The binder covers a mostly helical surface of a bacterial HTH merR-type domain-containing protein, where arginines and tyrosines lie beside a patch of leucine and alanine. It is a 92-residue minibinder with three helices.

Target sequence: MSVRTIRIGELSRRSGVSHRLLRYYEEQGLLRPQRRPSGYREYPSSDVAVVRRIRGLLAAGLSTATISSVLPCIRDDGERLVPTCPDLIAQLRRERDRLDQAIEDLTTSRRALDTVISAAPSTPS

Starting binder: GPEAARIAARLTRELRRVARDSIRALKELNAEDPESEEADREFHRLANELFRALDRLSALLSRYAANPGAVVVLKHELEQRFRDSFLPGANN

This is the structural model for those sequences.
């Protein structure tokens, strides 16, 4: 059975990522298109989902090196990324906890600033 | 104390400047001929250098910043600006 393939223009349109960024992902080992004799890249149509997974994992704070190692552990059900490997789930939980701590730190700073502002006299302008 | 705050402020400005200037240059490369292998090589080189600089500067900033969480959020913000800059139809 032939794998359905698409060209870089269609991949770019469907994944929301520019041609040049897609080639950067290839250089980083995240995509492995085949080259036609003419030199053009062909991607399996499933690479639309792979690019979506890469974007989601980057947004979660993972490096491209880490993403390369964990992509087989990610399923895309059309709405969200579904992690399937225990090590990936643990790593994602650590990144979430890191972000939660960062948010808490910023919230503390905001509250301190609010206290200072609320002590300021009313300013006529 | 006060020296650390001064260093943190300087590092924050440098981190934002590096990201801004690198993303501007990457946008110019992204607009070049899609078939240019030279533009691809430069894009790859500059993108790699940007992420290495973000890692190094944010790690250094974390040693001096009064609020380590703010450094995490800043780095995340700058990485997101990179990703958003190369969406089809983006005019920023």

All structures and outcomes here come from computation, not from measurement.

At the start, the end of binder helix 1 and the following loop hydrogen-bond to target S18, R20 and R23. Helix 2 lies across target Y24, while helix 3 reaches target L21, L58, A59, A102 and D105. Each mutant is made from and compared with the template, meaning the best design so far, which changes only when a mutant improves on it.

Is predicted complex formation favoured or disfavoured by N30I?

Result: Strongly disfavoured. Binder N30, in helix 1, hydrogen-bonds to target S18, which an isoleucine side chain cannot do. The mutant cannot be placed reliably on the target, so blaming that lost bond is an inference.

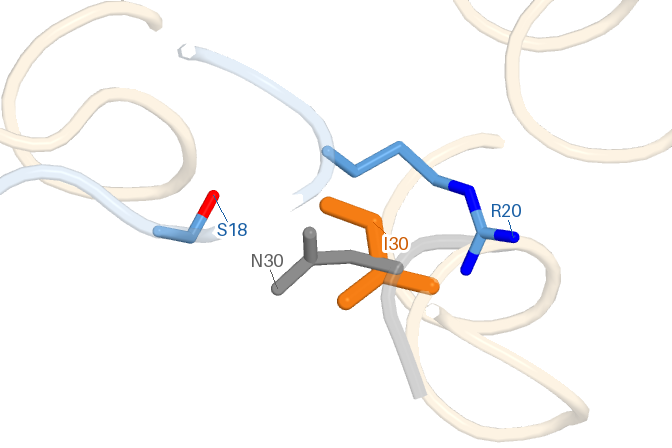
N30I overlaid on the template's pose, with the old side chain gray, the new one orange, and target S18 and R20 blue. In every panel, a dashed line is a polar contact in that particular model; some don't hold up in repeat predictions, and the text doesn't count them.

Do D40E and Q80F make this a better binder in the prediction?

Result: No, a far worse one. In helix 2, binder D40 forms salt bridges with target R20 and R23; Q80, in helix 3, only grazes target A59. Glutamate keeps the charge but may overreach, and phenylalanine adds bulk. No dependable complex emerges, and either could be responsible.

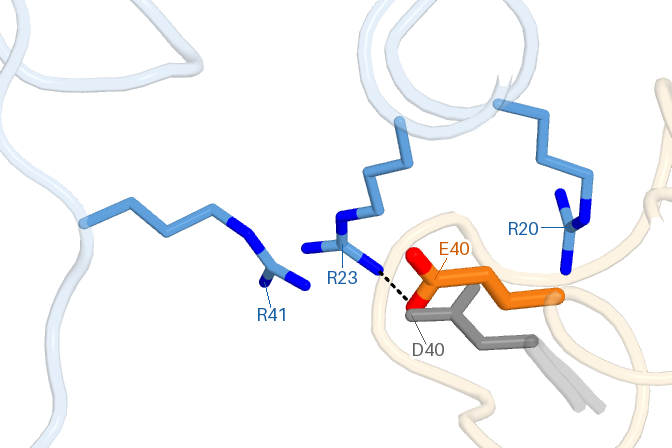
D40E with target R20, R23 and R41.

Evaluate L29K with F43I: is the modelled binder better, worse or equivalent?

Result: Much worse. Binder L29, in helix 1, bonds to target R20 through its backbone, while F43, in helix 2, rests against target R20 and Y24. Losing the ring may leave a gap, but the mutant's placement is uncertain and lysine could share the blame.

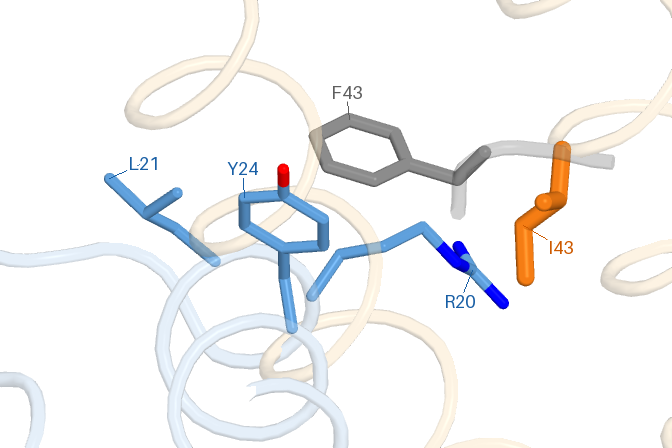
F43I overlaid on the template's pose, with target R20, L21 and Y24.

Does F82Y push the predicted affinity up or down?

Result: Down, sharply. Binder F82, in helix 3, lies against target L21. An added hydroxyl may be costly in this nonpolar setting, though there is no trustworthy mutant complex to confirm it.

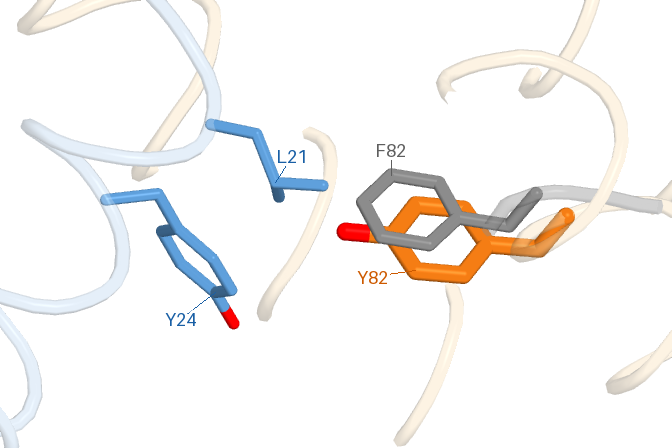
F82Y with target L21 and Y24.

Is R83K expected to be deleterious to binding?

Result: Yes, severely. Binder R83, in helix 3, leans on target L58. Lysine keeps the charge yet leaves the binder without a convincing placement, suggesting that side-chain shape matters here.

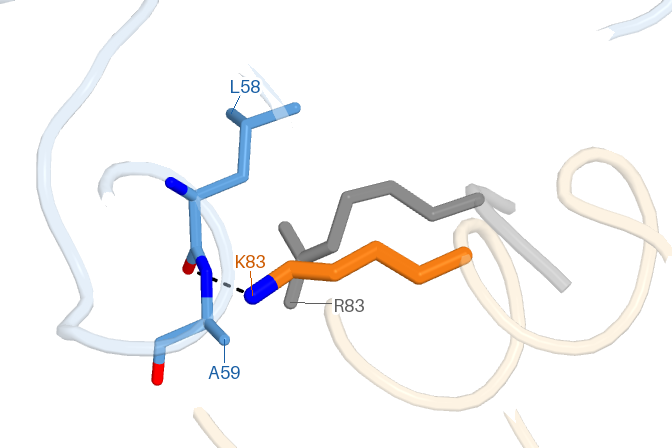
R83K with target L58 and A59.

Do N30T and R83L favour or disfavour the computed complex?

Result: They strongly disfavour it. Threonine may not reach target S18 as asparagine does, and leucine, although hydrophobic, may be too short to replace arginine against target L58. The docking is uncertain, and the two effects cannot be separated.

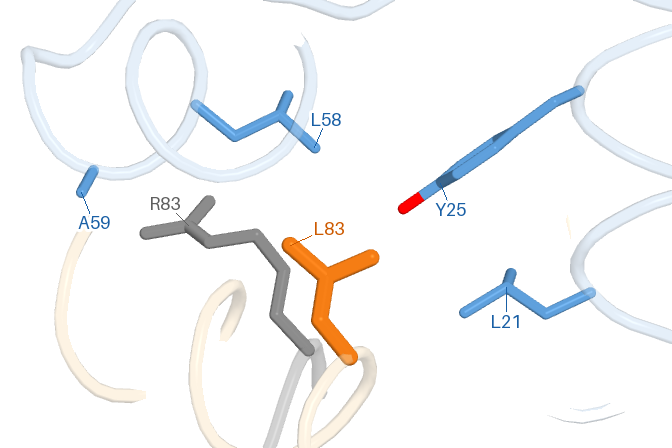
R83L with target L21, Y25, L58 and A59.

Are P34A and S36D predicted to make a better binder?

Result: No, a far worse one. These binder loop residues use their backbones to hydrogen-bond to target R23 and R20, respectively. An acid near arginines looks attractive, but no reliable complex results, perhaps because the pair alters the loop's shape.

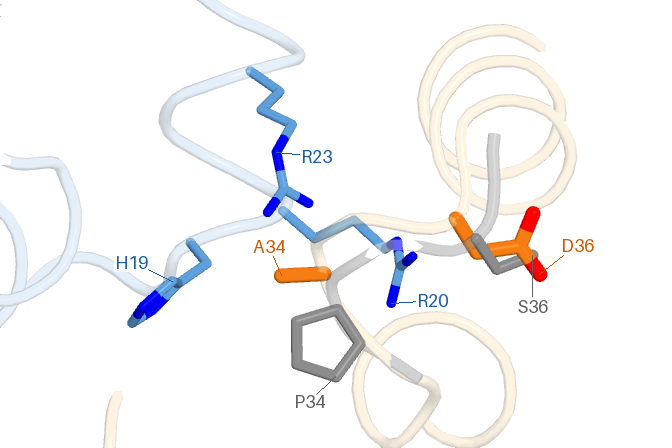
P34A and S36D overlaid on the template's pose, with target H19, R20 and R23.

Evaluate V72F: better, worse or equivalent in predicted binding?

Result: About equivalent, so valine stays. Binder V72, in helix 3, touches target A102, and phenylalanine reaches target L99 as well. The extra nonpolar contact brings no evident gain.

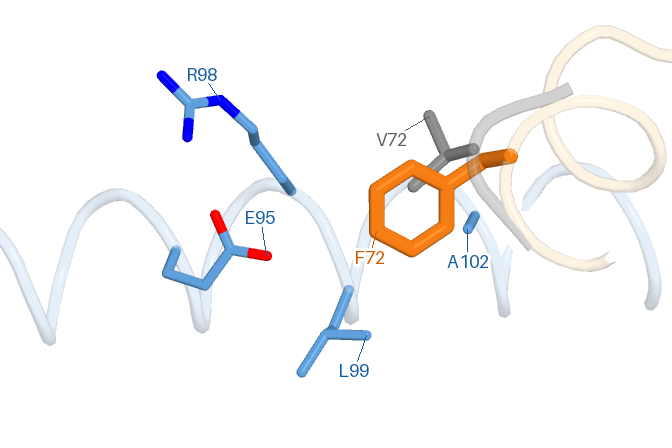
V72F with target E95, R98, L99 and A102.

Would N48Q with F82N move the modelled affinity up or down?

Result: Far down. Binder N48, in helix 2, hydrogen-bonds to target Y24 and Q28, and the longer glutamine may misalign those bonds. F82N meanwhile replaces the ring against target L21 with a small polar group. Either could explain why the mutant finds no clear seat.

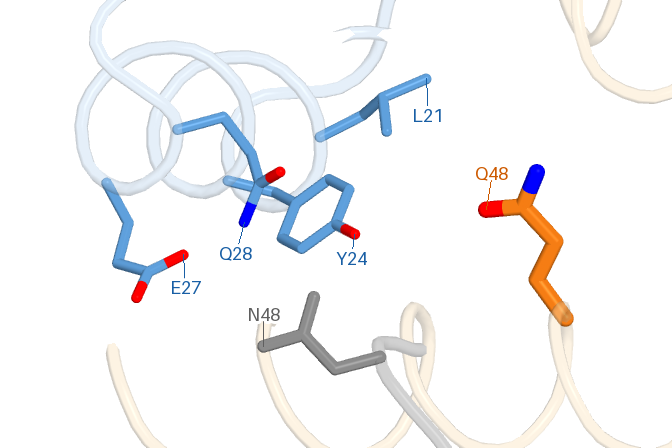
N48Q overlaid on the template's pose, with target L21, Y24, E27 and Q28.

Are L29G and N30T deleterious to predicted binding?

Result: Yes, highly. Glycine may loosen the end of binder helix 1, whose backbone holds target R20, while threonine again alters the partner of target S18. Without a dependable structure, both explanations are tentative.

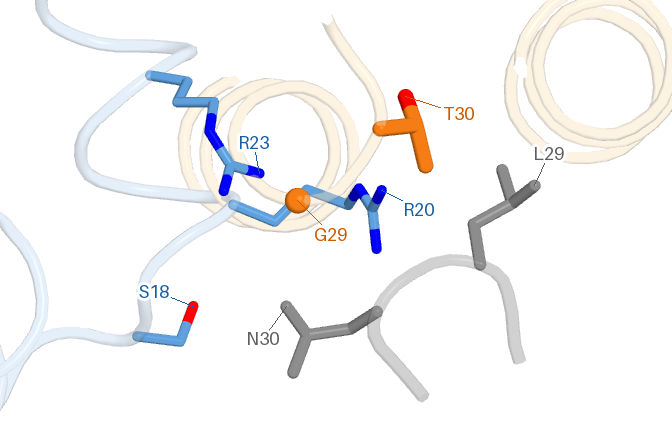
L29G and N30T overlaid on the template's pose, with target S18, R20 and R23.

Is modelled complex formation favoured or disfavoured by H44F with L87G?

Result: Favoured, and both substitutions enter the template. In helix 2, binder H44 lies against target Y24 and E27; phenylalanine keeps both and adds target R23. Binder loop position 87 goes from brushing target G16 and R55 to brushing G16, V17 and S18. The ring's wider packing is a plausible cause, but glycine's flexibility may also contribute.

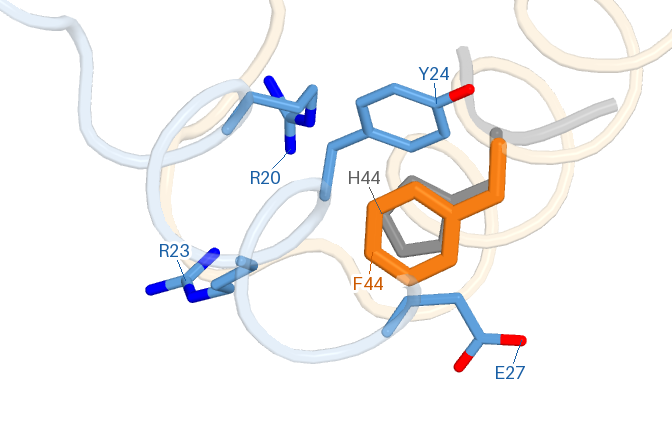
H44F with target R20, R23, Y24 and E27.

Does F86W make a better binder, as computed?

Result: No, a much worse one. Like F86, tryptophan in the binder's last loop makes a backbone-to-backbone hydrogen bond with target S18 and touches target L21. Binder V73 even gains contact with target L106, so the contacts do not explain the drop.

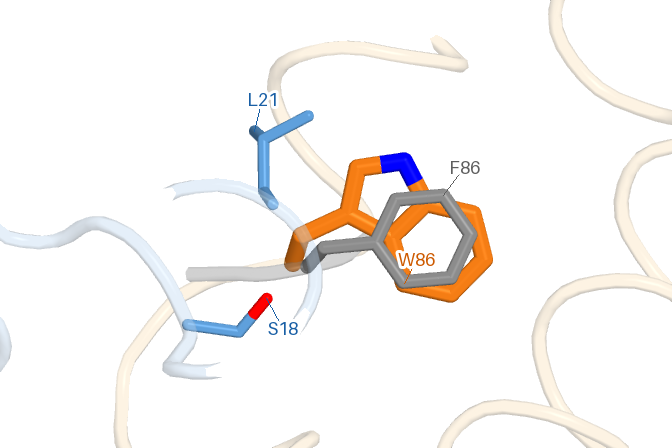
F86W with target S18 and L21.

Evaluate F44Y with N67H: is predicted binding better, worse or equivalent?

Result: Worse. Tyrosine still meets target R23, Y24 and E27, histidine keeps the binder loop's hydrogen bond to target S109, and binder V73 gains target L106. These contacts reveal neither the cause nor which substitution is responsible.

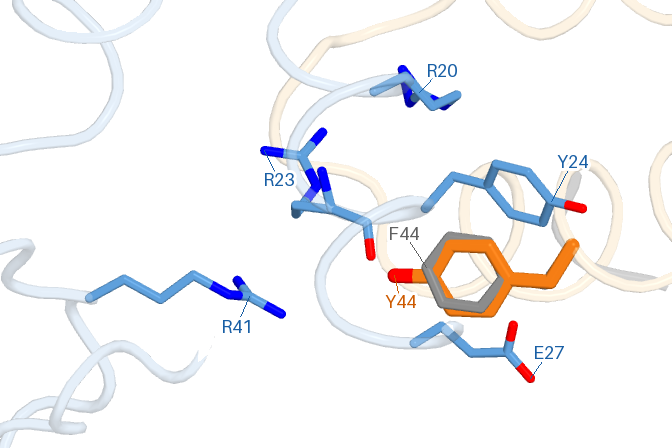
F44Y with target R20, R23, Y24, E27 and R41.

Does R83W push the expected affinity up or down?

Result: Up, and W83 joins the template. Where arginine rests on target L58 alone, tryptophan spans target L21, Y24, Y25, L58 and T64. Its broad ring appears to fill this largely hydrophobic patch. Binder Q80 also gains a hydrogen bond to the backbone of target L58, and binder V73 meets target L106.

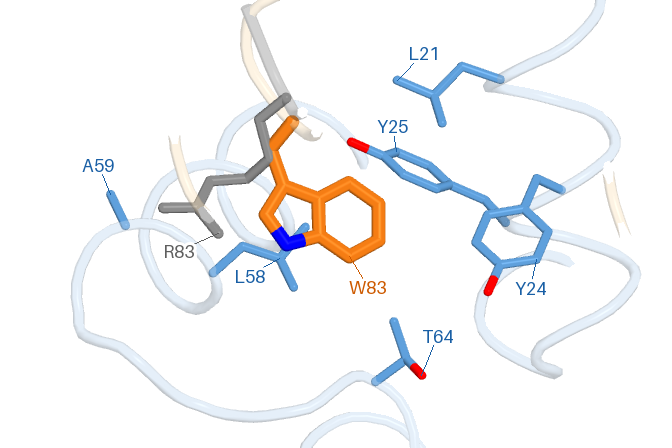
R83W with target L21, Y24, Y25, L58, A59 and T64.

Is F51L deleterious to modelled binding?

Result: No, it is roughly neutral and is not kept. Either residue at this helix 2 position only skims target Y24, which may explain the tolerance. Binder N48 gains packing against target Y24, while binder F82 loses target L21.

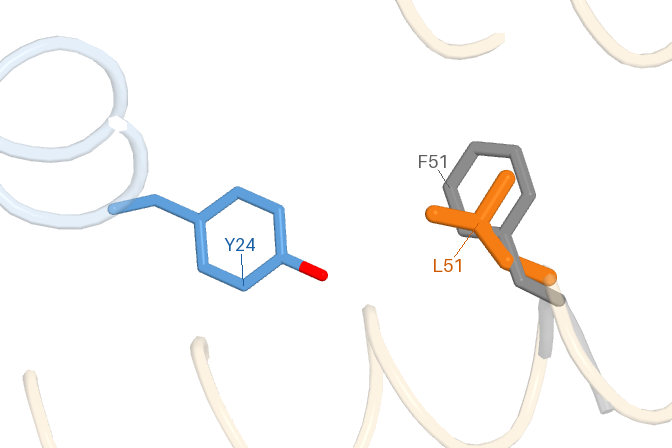
F51L with target Y24.

Do N30D and E35D favour or disfavour predicted complex formation?

Result: Neither appreciably, and the template stands. Aspartate, shaped like asparagine, keeps the hydrogen bond to target S18, though the backbone bond to target R20 goes. Binder loop position 35 gives up a marginal contact with target R23, and binder H76 loses its bond to the backbone of target A59.

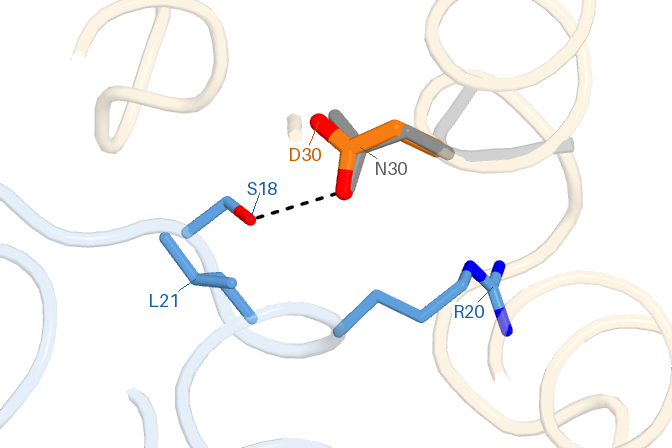
N30D with target S18, R20 and L21.

Are N30Q and W83I expected to make this a better binder?

Result: No, a far worse one. Glutamine loses the bond to target S18 and lies against target R20, while isoleucine retains only target L58 from tryptophan's patch. Binder E32 and S36 lose their backbone bonds to target R20, and binder F43 leaves target Y24. Both substitutions may contribute.

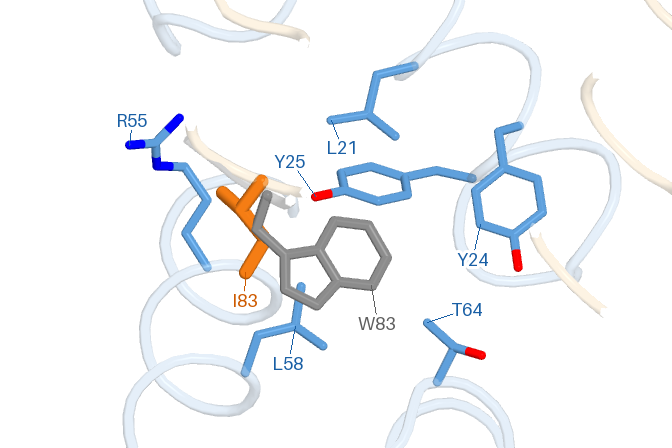
W83I with target L21, Y24, Y25, R55, L58 and T64.

Does A47E send the computed affinity up or down?

Result: Steeply down. In helix 2, glutamate touches target Y24 as alanine does, but a large charged group probably fits poorly there. Binder F43 loses target Y24, binder N48 its bond to target Q28, and binder N30 its backbone bond to target R20.

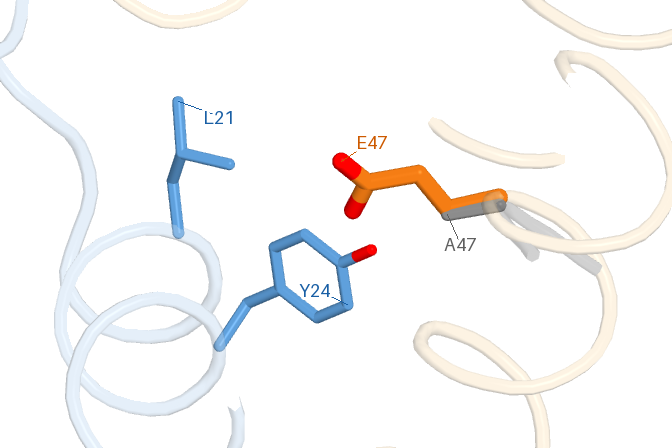
A47E with target L21 and Y24.

The best design overall carries H44F, L87G and R83W. Its interface is modelled with confidence, and it is predicted to bind far better than the starting design.

Final sequence: GPEAARIAARLTRELRRVARDSIRALKELNAEDPESEEADREFFRLANELFRALDRLSALLSRYAANPGAVVVLKHELEQRFWDSFGPGANN

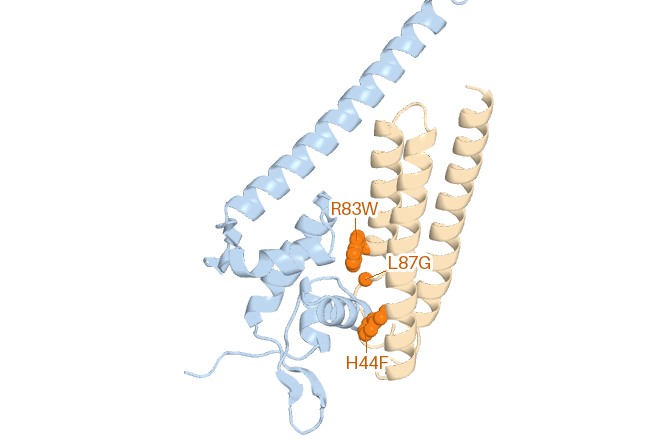
The final complex, with the target pale blue, the binder pale orange, and the substitutions H44F, R83W and L87G as orange spheres.

What does this target want from a binder?

The predictions favour aromatic packing around target L21, Y24 and L58. Tryptophan at binder position 83 is the one gain traced to a single substitution. It works alongside phenylalanines at 43, 44, 82 and 86, with the benefit of F44 seen only together with G87, and a small alanine at 47.

They also favour keeping the binder's polar network: asparagine, or perhaps aspartate, at 30 for target S18, D40 and the preceding loop's backbone for target R20 and R23, and N48 for target Y24 and Q28. The evidence for D40, N48 and that loop comes only from paired substitutions.

On the binder, they argue against isoleucine at 30, glutamate at 47, tyrosine at 82, lysine at 83 and tryptophan at 86, so even conservative changes can be costly. Phenylalanine at 72 and leucine at 51 are tolerated but bring no predicted gain.